Fitting a Minibinder to a Bacillota Catalase

An arginine projects from a helix of this Bacillota catalase, offering a binder both a charged tip to pair with and a long aliphatic stem to lie against. Nearby leucines and aromatic residues provide a nonpolar surface.

Target sequence: MHFWGHLKTVHRHRALVRKYCFRLGLYWQGLTHDLSKYAPVEFFAGVKYFQGDHSPNDAQRKAFGYSASWLHHKGRNRHHFEYWTDYSPTGEGIVGVEMPKKYVAEMFCDRLAASKVYRGDAFNPGDPYRFFLRGKQRRLLLHPATESLLETILIKLRDEGEDAAFDYIRHEVLGK

Starting binder sequence: MKFTKFERALLFNLFDALEDGIEDAGSDDPEDAKYANKMIKFSIRMIRAVFRNYERRRRDDDDN

Predicted complex (target, then binder):
């Protein structure tokens, strides 16, 4: 059983996101980030499909064609762009809606924390942007303005480091 | 009356945040120390808010 491995991974990730959010003045978002992961449908799926080095949601998708854990998670967490989708007001189908800036900032913190946990000692500032580039095909419902802002932040992290990226978000994105 | 599932999850997270803040307050890293006090204060404030909301719900339930 992978209970303790999954619990440790969730706690490490949440602790990092909380710290990063506090650097940005996003105190409530940091304190409440990913609380849905303790719901049984998400938590025990994570235990059952624990990988240690990548998302258990991908293992579920391979096994069943979809991840029930992910479906539950994205519908309850505003820092995922998949939450920000709706019917087009003028056309057909589901489209992306621009994310509020505070949730783009939380999404960045989430991605940075995930990269730190996944990469461990091998982490470097370019890793979050590299992961962003690899995931392009999975972001068909990401609003272009949200994508552009996230990309700008990730490039700043790669080129100028964490302090510069956090200062940029705090002052230029959140207006603090 | 019991804490809701959300209240219980939030309380667990708030105590973790409080412990992190206490640990960070003792850190040699100035960045850790810079936000430690705020993390402690917000965590305590939120813990109190959860208990106040629970007591309000319990009192309302007793009145009915």
């Amino acid at each position: 059983m992978h209970f303790w491995g999954h619990l440790k991974t969730v706690h490490r990730h949440r602790a990092l996101v909380r710290k990063y959010c506090f650097r940005l003045g996003l105190y409530w978002q940091g304190l409440t980030h990913d609380l849905s992961k303790y719901a049984p449908v998400e938590f025990f799926a994570g235990v059952k499909y624990f990988q240690g080095d990548h998302s258990p949601n991908d293992a579920q998708r391979k096994a069943f064609g979809y991840s029930a854990s992910w479906l539950h998670h994205k519908g309850r967490n505003r820092h995922h762009f998949e939450y920000w989708t709706d019917y087009s007001p003028t056309g057909e189908g589901i489209v992306g809606v621009e994310m509020p800036k505070k949730y783009v900032a939380e999404m960045f913190c989430d991605r940075l924390a995930a990269s730190k946990v996944y990469r461990g000692d091998a982490f470097n500032p370019g890793d979050p942007y590299r992961f962003f580039l690899r995931g392009k095909q999975r972001r068909l419902l990401l609003h272009p303005a949200t994508e552009s802002l996230l990309e700008t932040i990730l490039i700043k992290l790669r080129d100028e480091g964490e302090d510069a990226a956090f200062d940029y978000i705090r002052h230029e994105v959140l207006g603090k | 009356m019991k804490f809701t599932k959300f209240e219980r999850a939030l309380l667990f997270n708030l105590f973790d945040a409080l412990e992190d803040g206490i640990e960070d307050a003792g850190s040699d890293d100035p960045e850790d120390a810079k936000y430690a006090n705020k993390m402690i204060k917000f965590s305590i404030r939120m813990i109190r808010a959860v208990f106040r909301n629970y007591e309000r719900r319990r009192r309302d339930d007793d009145d009915n």

All structures and effects on binding described here were computed rather than measured.

The 64-residue binder met this arginine, Arg18, with two helices. The first surrounded it with Asn13, Ala17 and Asp20 and also covered target Leu31 and Leu35. The second lay across target Phe22, Tyr27 and Trp28. Each step edited the best design so far, called the reference, and was judged against it.

Step 1. Predicted binding by the E31K variant resembled that of the reference. Binder Glu31, in the second helix, had formed a salt bridge with target Arg23, whereas the lysine paired with target Asp163. One ion pair may have compensated for the other. The edit was not kept.

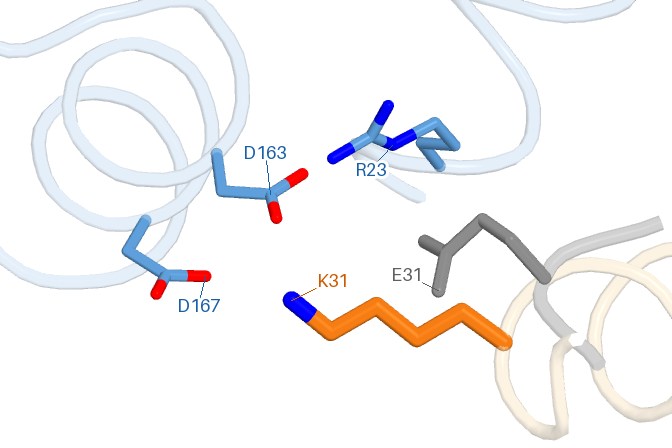
E31K, with the old side chain in gray, the new one in orange, and target Arg23, Asp163 and Asp167 in blue. Each close-up shows one of several predicted models, with close polar atoms joined by dashes; the text follows the consensus of the predictions, so the two can differ.

Step 2. The binder was altered by F12D, and its modelled grip tightened. Neither side chain at this first-helix position touched the target steadily, but binder Phe6 gained contact with target Tyr38 and Ala39, and binder Met46 with target Leu31. The benefit may therefore have been indirect. F12D was carried forward.

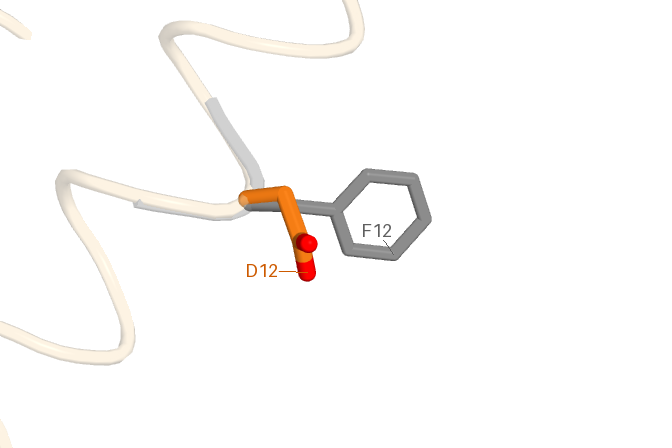
F12D, with the old binder laid onto the new pose and no target residue near enough to draw.

Step 3. K38M/S43M/R52S merited a look because it greatly impaired predicted binding. In the second helix, Lys38 had rested against target Phe22 and Tyr27, Ser43 had grazed target Leu31, and Arg52 had lacked a steady partner. The variant could not be placed reliably on the target, and no single edit could be blamed.

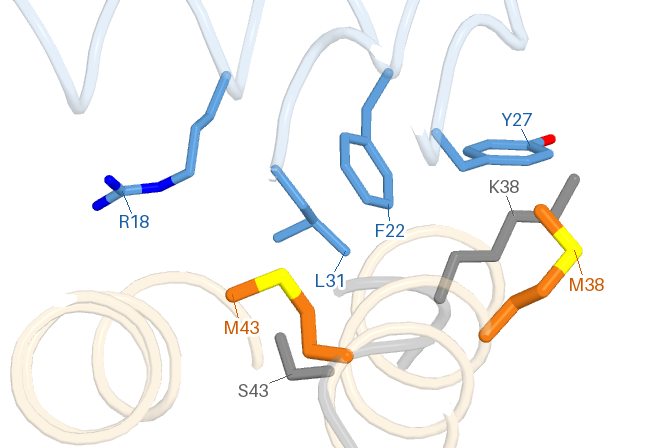
K38M and S43M laid onto the earlier pose, with target Arg18, Phe22, Tyr27 and Leu31.

Step 4. The N13W mutant was classed as strongly affinity-reducing in the predictions. Binder Asn13 had hydrogen-bonded to target Arg18 and the backbone of Leu31 while touching Leu35. With tryptophan, no dependable binding arrangement emerged, perhaps because its broad, rigid ring fitted this partly polar spot poorly.

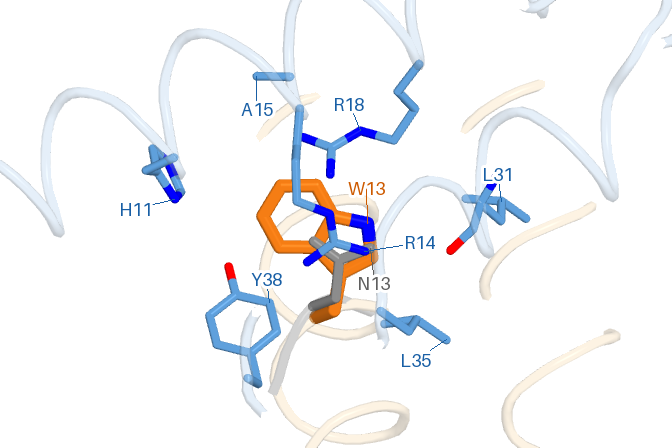
N13W among target Arg14, Arg18, Leu31 and Leu35.

Step 5. The N13Q/A17G/A49E variant seemed, by computation, to bind far less strongly than the reference. The edits lengthened the binder's hydrogen-bonding Asn13, removed the Ala17 methyl from beside target Arg18, and put a charge at position 49, which had made no lasting contact. The complex was too uncertain to show which mattered.

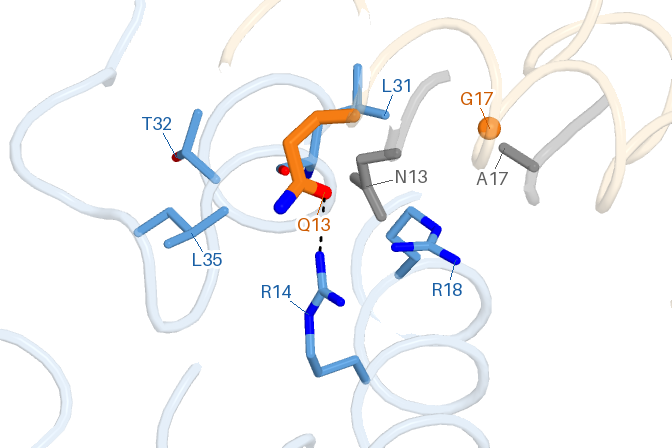
N13Q and A17G near target Arg14, Arg18, Leu31 and Leu35.

Step 6. The N13R variant's predicted affinity was higher than that of the reference. The arginine gave up the asparagine's hydrogen bonds, bonded to the backbone of target His33, and lay along target Arg14 and Leu35. Its flexible stem and hydrogen-donating tip apparently outweighed the nearby positive charge of Arg14. N13R joined the reference.

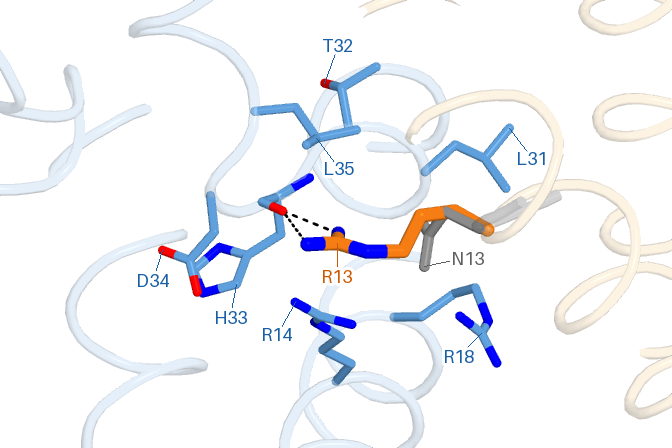
N13R with target Arg14, Arg18, Leu31, His33 and Leu35.

Step 7. Computed binding by the D20E variant trailed far behind that of the reference. Either acid formed a salt bridge from the first helix to target Arg18, but target Leu31 lost binder Met46 and gained Arg13 and Phe42. The extra methylene may have disturbed the spacing, although these contacts hardly explained so large a loss.

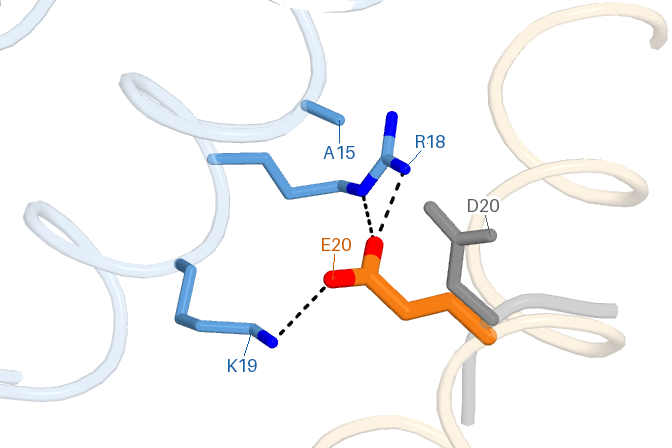
D20E beside target Ala15, Arg18 and Lys19.

Step 8. The binder received L10M/R13L/N53I, and its predicted grip loosened greatly. Binder residue 10 left target Leu35 and Phe43 for Trp28, Leu13 could not hydrogen-bond to target His33, and residue 53 lost target Phe43. The binder shifted, and its Phe6 lost much of its packing. The edits' separate shares remained unknown.

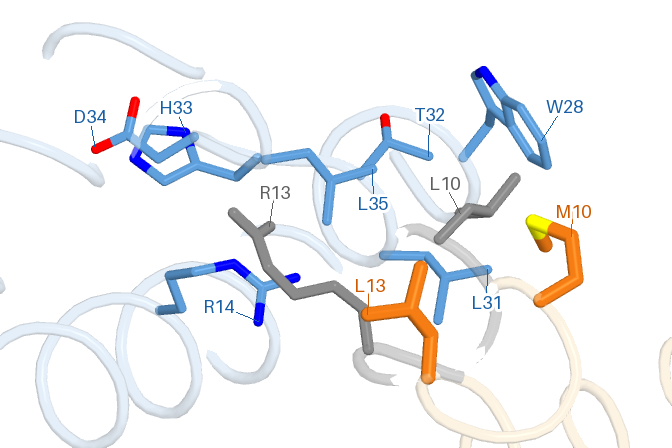
R13L and L10M with target Arg14, Trp28, Leu31, His33 and Leu35.

Step 9. A36G deserved attention because it improved modelled binding. This second-helix position had no steady target contact before or after. Binder Phe6 lost target Leu35, and binder Glu31 lost its bridge to target Arg23, so the contacts did not explain the gain. A36G was carried forward.

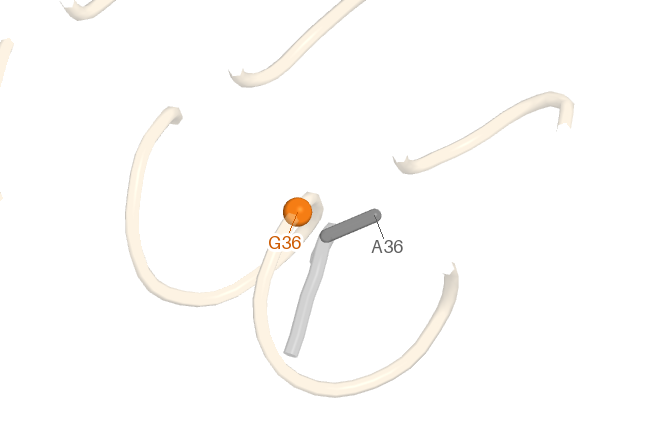
A36G, with no target residue near enough to draw.

Step 10. The E7Q/A17G/A49L mutant was computed to be strongly affinity-reducing. Binder Gly17 only brushed target Arg18 and Leu31, while Gln7 and Leu49 found no steady partners. Binder Leu10 moved from target Phe43 to Trp28, and the second helix's packing was rearranged. This step alone could not apportion the loss.

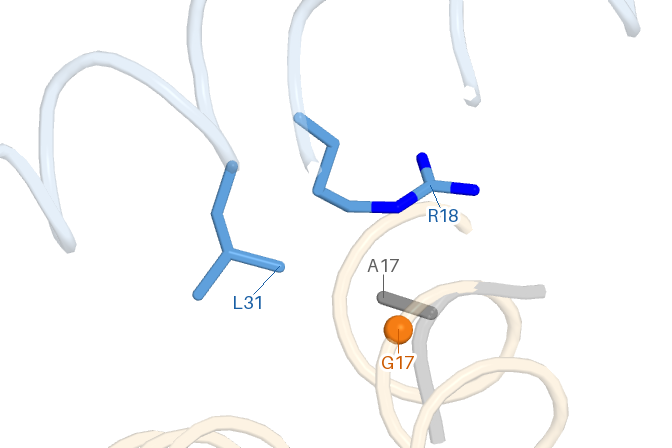
A17G beside target Arg18 and Leu31.

Step 11. The F6V/M39W/F42D variant appeared in the predictions to bind far less strongly than the reference, and had no well-defined placement. Binder Phe6 had covered target Tyr38, Ala39, Pro40 and Phe43, while binder Met39 and Phe42 had shared target Phe22. Shrinking the first, enlarging the second or charging the third could each have spoiled nonpolar packing.

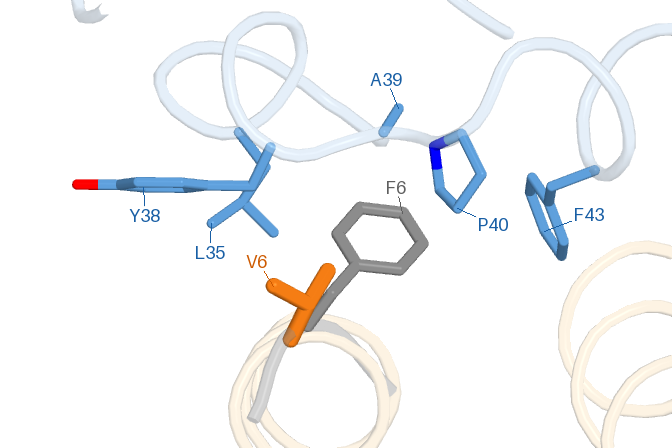
F6V laid onto the earlier pose, with target Leu35, Tyr38, Ala39, Pro40 and Phe43.

Step 12. The E7Q variant's expected affinity was lower than that of the reference. Neither residue at this first-helix position held the target, yet binder Lys38 lost target Phe22, and binder Met46 lost target Leu31 and Thr32. Removing the charge may have altered the seating of the helices indirectly.

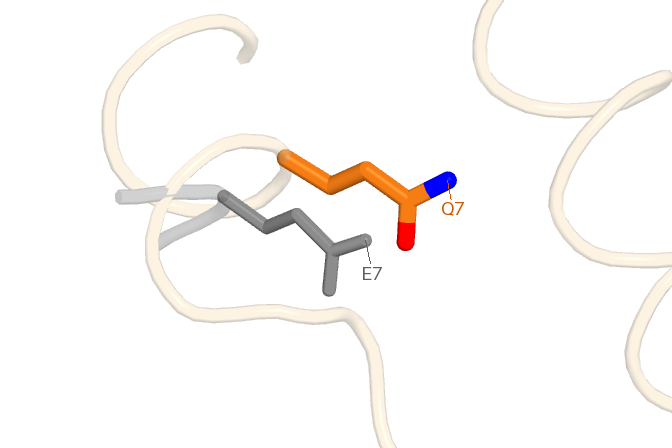
E7Q, with no target residue within drawing range.

Step 13. Modelled binding by the A17G variant fell far short of that of the reference. Without its methyl group, binder residue 17 merely skimmed target Arg18, and binder Phe42 replaced Met46 against target Leu31. In this background, the alanine probably helped seat the helices. Its removal could have sufficed for the loss in step 10.

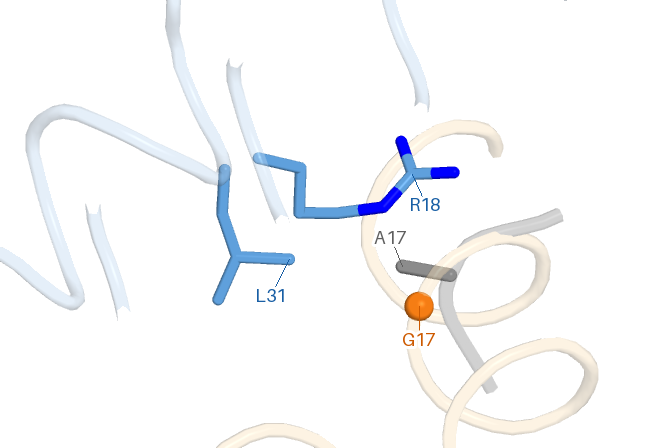
A17G with target Arg18 and Leu31.

Step 14. The binder was changed by A17Y/R45F/R52A, and its computed hold weakened sharply, leaving no trustworthy complex. A tyrosine may have been too large where binder Ala17 met target Arg18. However, R45F also removed the group that hydrogen-bonded to target Tyr49, and none of the edits was tested alone.

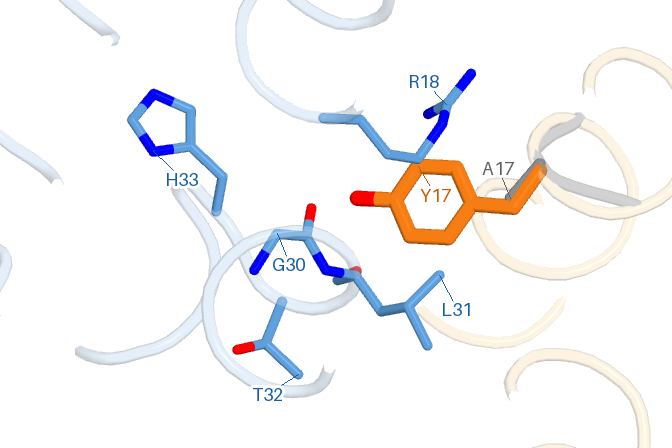
A17Y laid onto the earlier pose, with target Arg18, Gly30, Leu31, Thr32 and His33.

Step 15. R45K was instructive because it left predicted binding about the same. Binder Arg45, in the second helix, had touched and hydrogen-bonded to target Tyr49, and lysine did neither. That contact was either dispensable or offset by a new salt bridge from binder Asp32 to target Arg23. The reference kept Arg45.

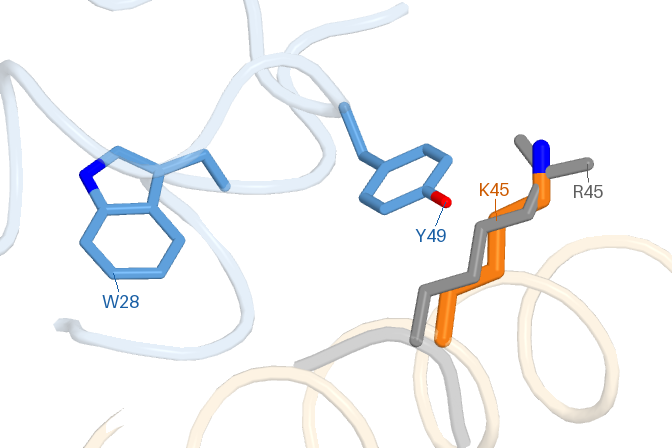
R45K near target Trp28 and Tyr49.

Step 16. The M39E mutant was predicted to be strongly affinity-reducing. Binder Met39 had lain against target Arg18 and Phe22. Glutamate still touched the ring and formed a salt bridge with the arginine, while binder Tyr35 lost hold of that ring. The new ion pair probably could not repay the cost of stripping water from a carboxylate in nonpolar surroundings.

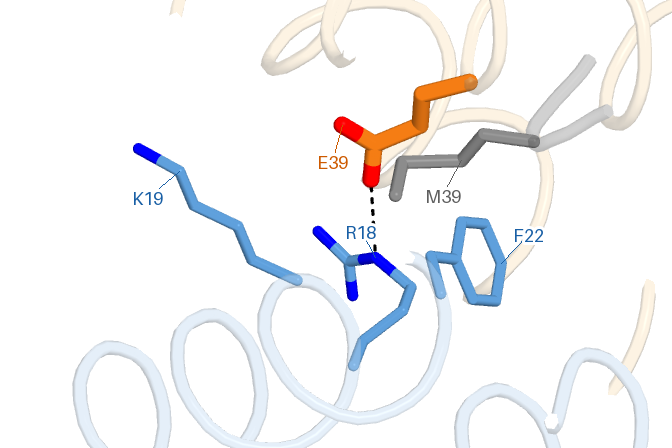
M39E with target Arg18, Lys19 and Phe22.

Step 17. The R13Y/L14M/K38I variant seemed, as modelled, to bind far less strongly than the reference. Binder Tyr13 hydrogen-bonded to target Arg18 and the Leu31 backbone instead of His33, while binder Met14 and Ile38 kept their predecessors' partners. The binder shifted, and its Asp32 lost the bridge to target Lys19. No one edit could be held responsible.

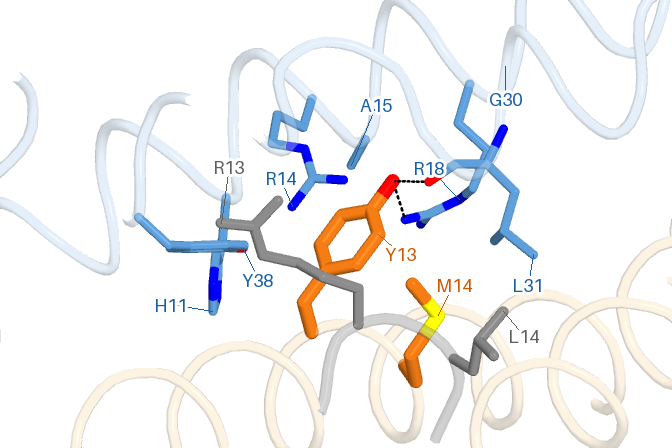
R13Y and L14M with target His11, Arg14, Arg18 and Leu31.

Step 18. The L14A/A17G/A49L variant's computed affinity was higher than that of the reference. Binder Ala14 gave up the leucine's contact with target Leu31, and Gly17 again made only glancing contact. Binder Leu49, however, now nestled against target Trp28 and Phe43, as it had not in step 10. Trimming the first helix may have let the second settle differently. All three edits were kept.

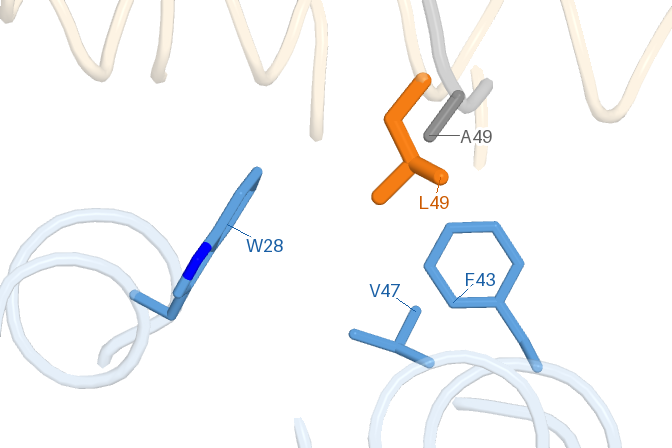
A49L with target Trp28, Phe43 and Val47.

Step 19. Predicted binding by the E7Q variant resembled that of the new reference. Binder residue 7 still had no steady target contact, and the edit was not kept. This variant differed from the much poorer one of step 10 only by L14A, which showed that the smaller residue 14 was decisive in that combination.

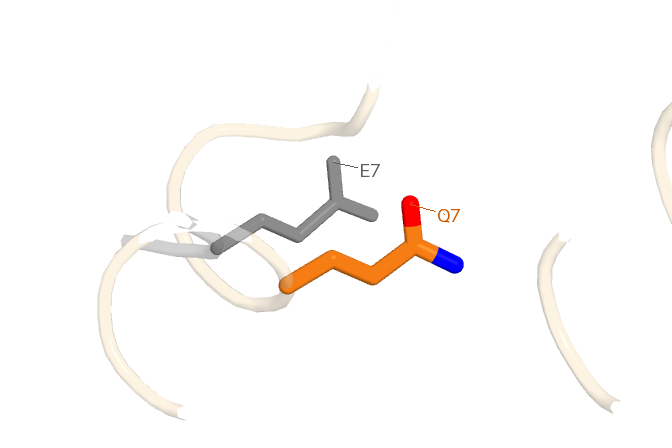
E7Q, with no target residue close enough to be shown.

The best design was that of step 18, carrying F12D/N13R/L14A/A17G/A36G/A49L. It was predicted to bind far better than the starting design, with a confidently modelled interface.

Final binder sequence: MKFTKFERALLDRAFDGLEDGIEDAGSDDPEDAKYGNKMIKFSIRMIRLVFRNYERRRRDDDDN

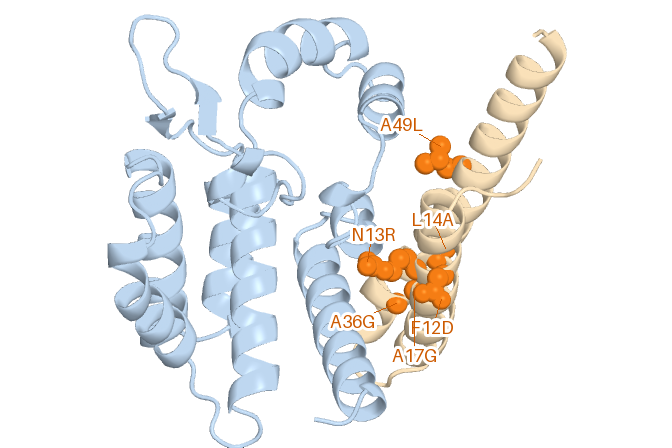
The final complex, with the target in pale blue, the binder in pale orange, and side chains that differ from the start as orange spheres.

The predictions favored a binder that covered the target's nonpolar surface broadly. Binder Phe6 lay against the target stretch from Leu35 to Phe44, and binder Leu10, Leu49 and Asn53 gathered around target Phe43. Binder Tyr35, Lys38, Met39 and Phe42 enclosed target Phe22, while binder Met46 and Leu49 covered target Trp28. Many of these were never edited alone, so their importance was inferred from their contacts.

Beside this surface, the favored design paired its Asp12, Asp20 and Asp32 with target Arg14, Arg18 and Lys19, respectively, and used the long, flexible Arg13 to reach the target backbone. Binder positions 31 and 45 tolerated lysine. The predictions disfavored tryptophan at binder position 13, a longer acid at 20, and an acid at 39, even one that formed a salt bridge. Position 17 was best kept small, with alanine favored alongside Leu14, and glycine only in the company of Ala14 and Leu49.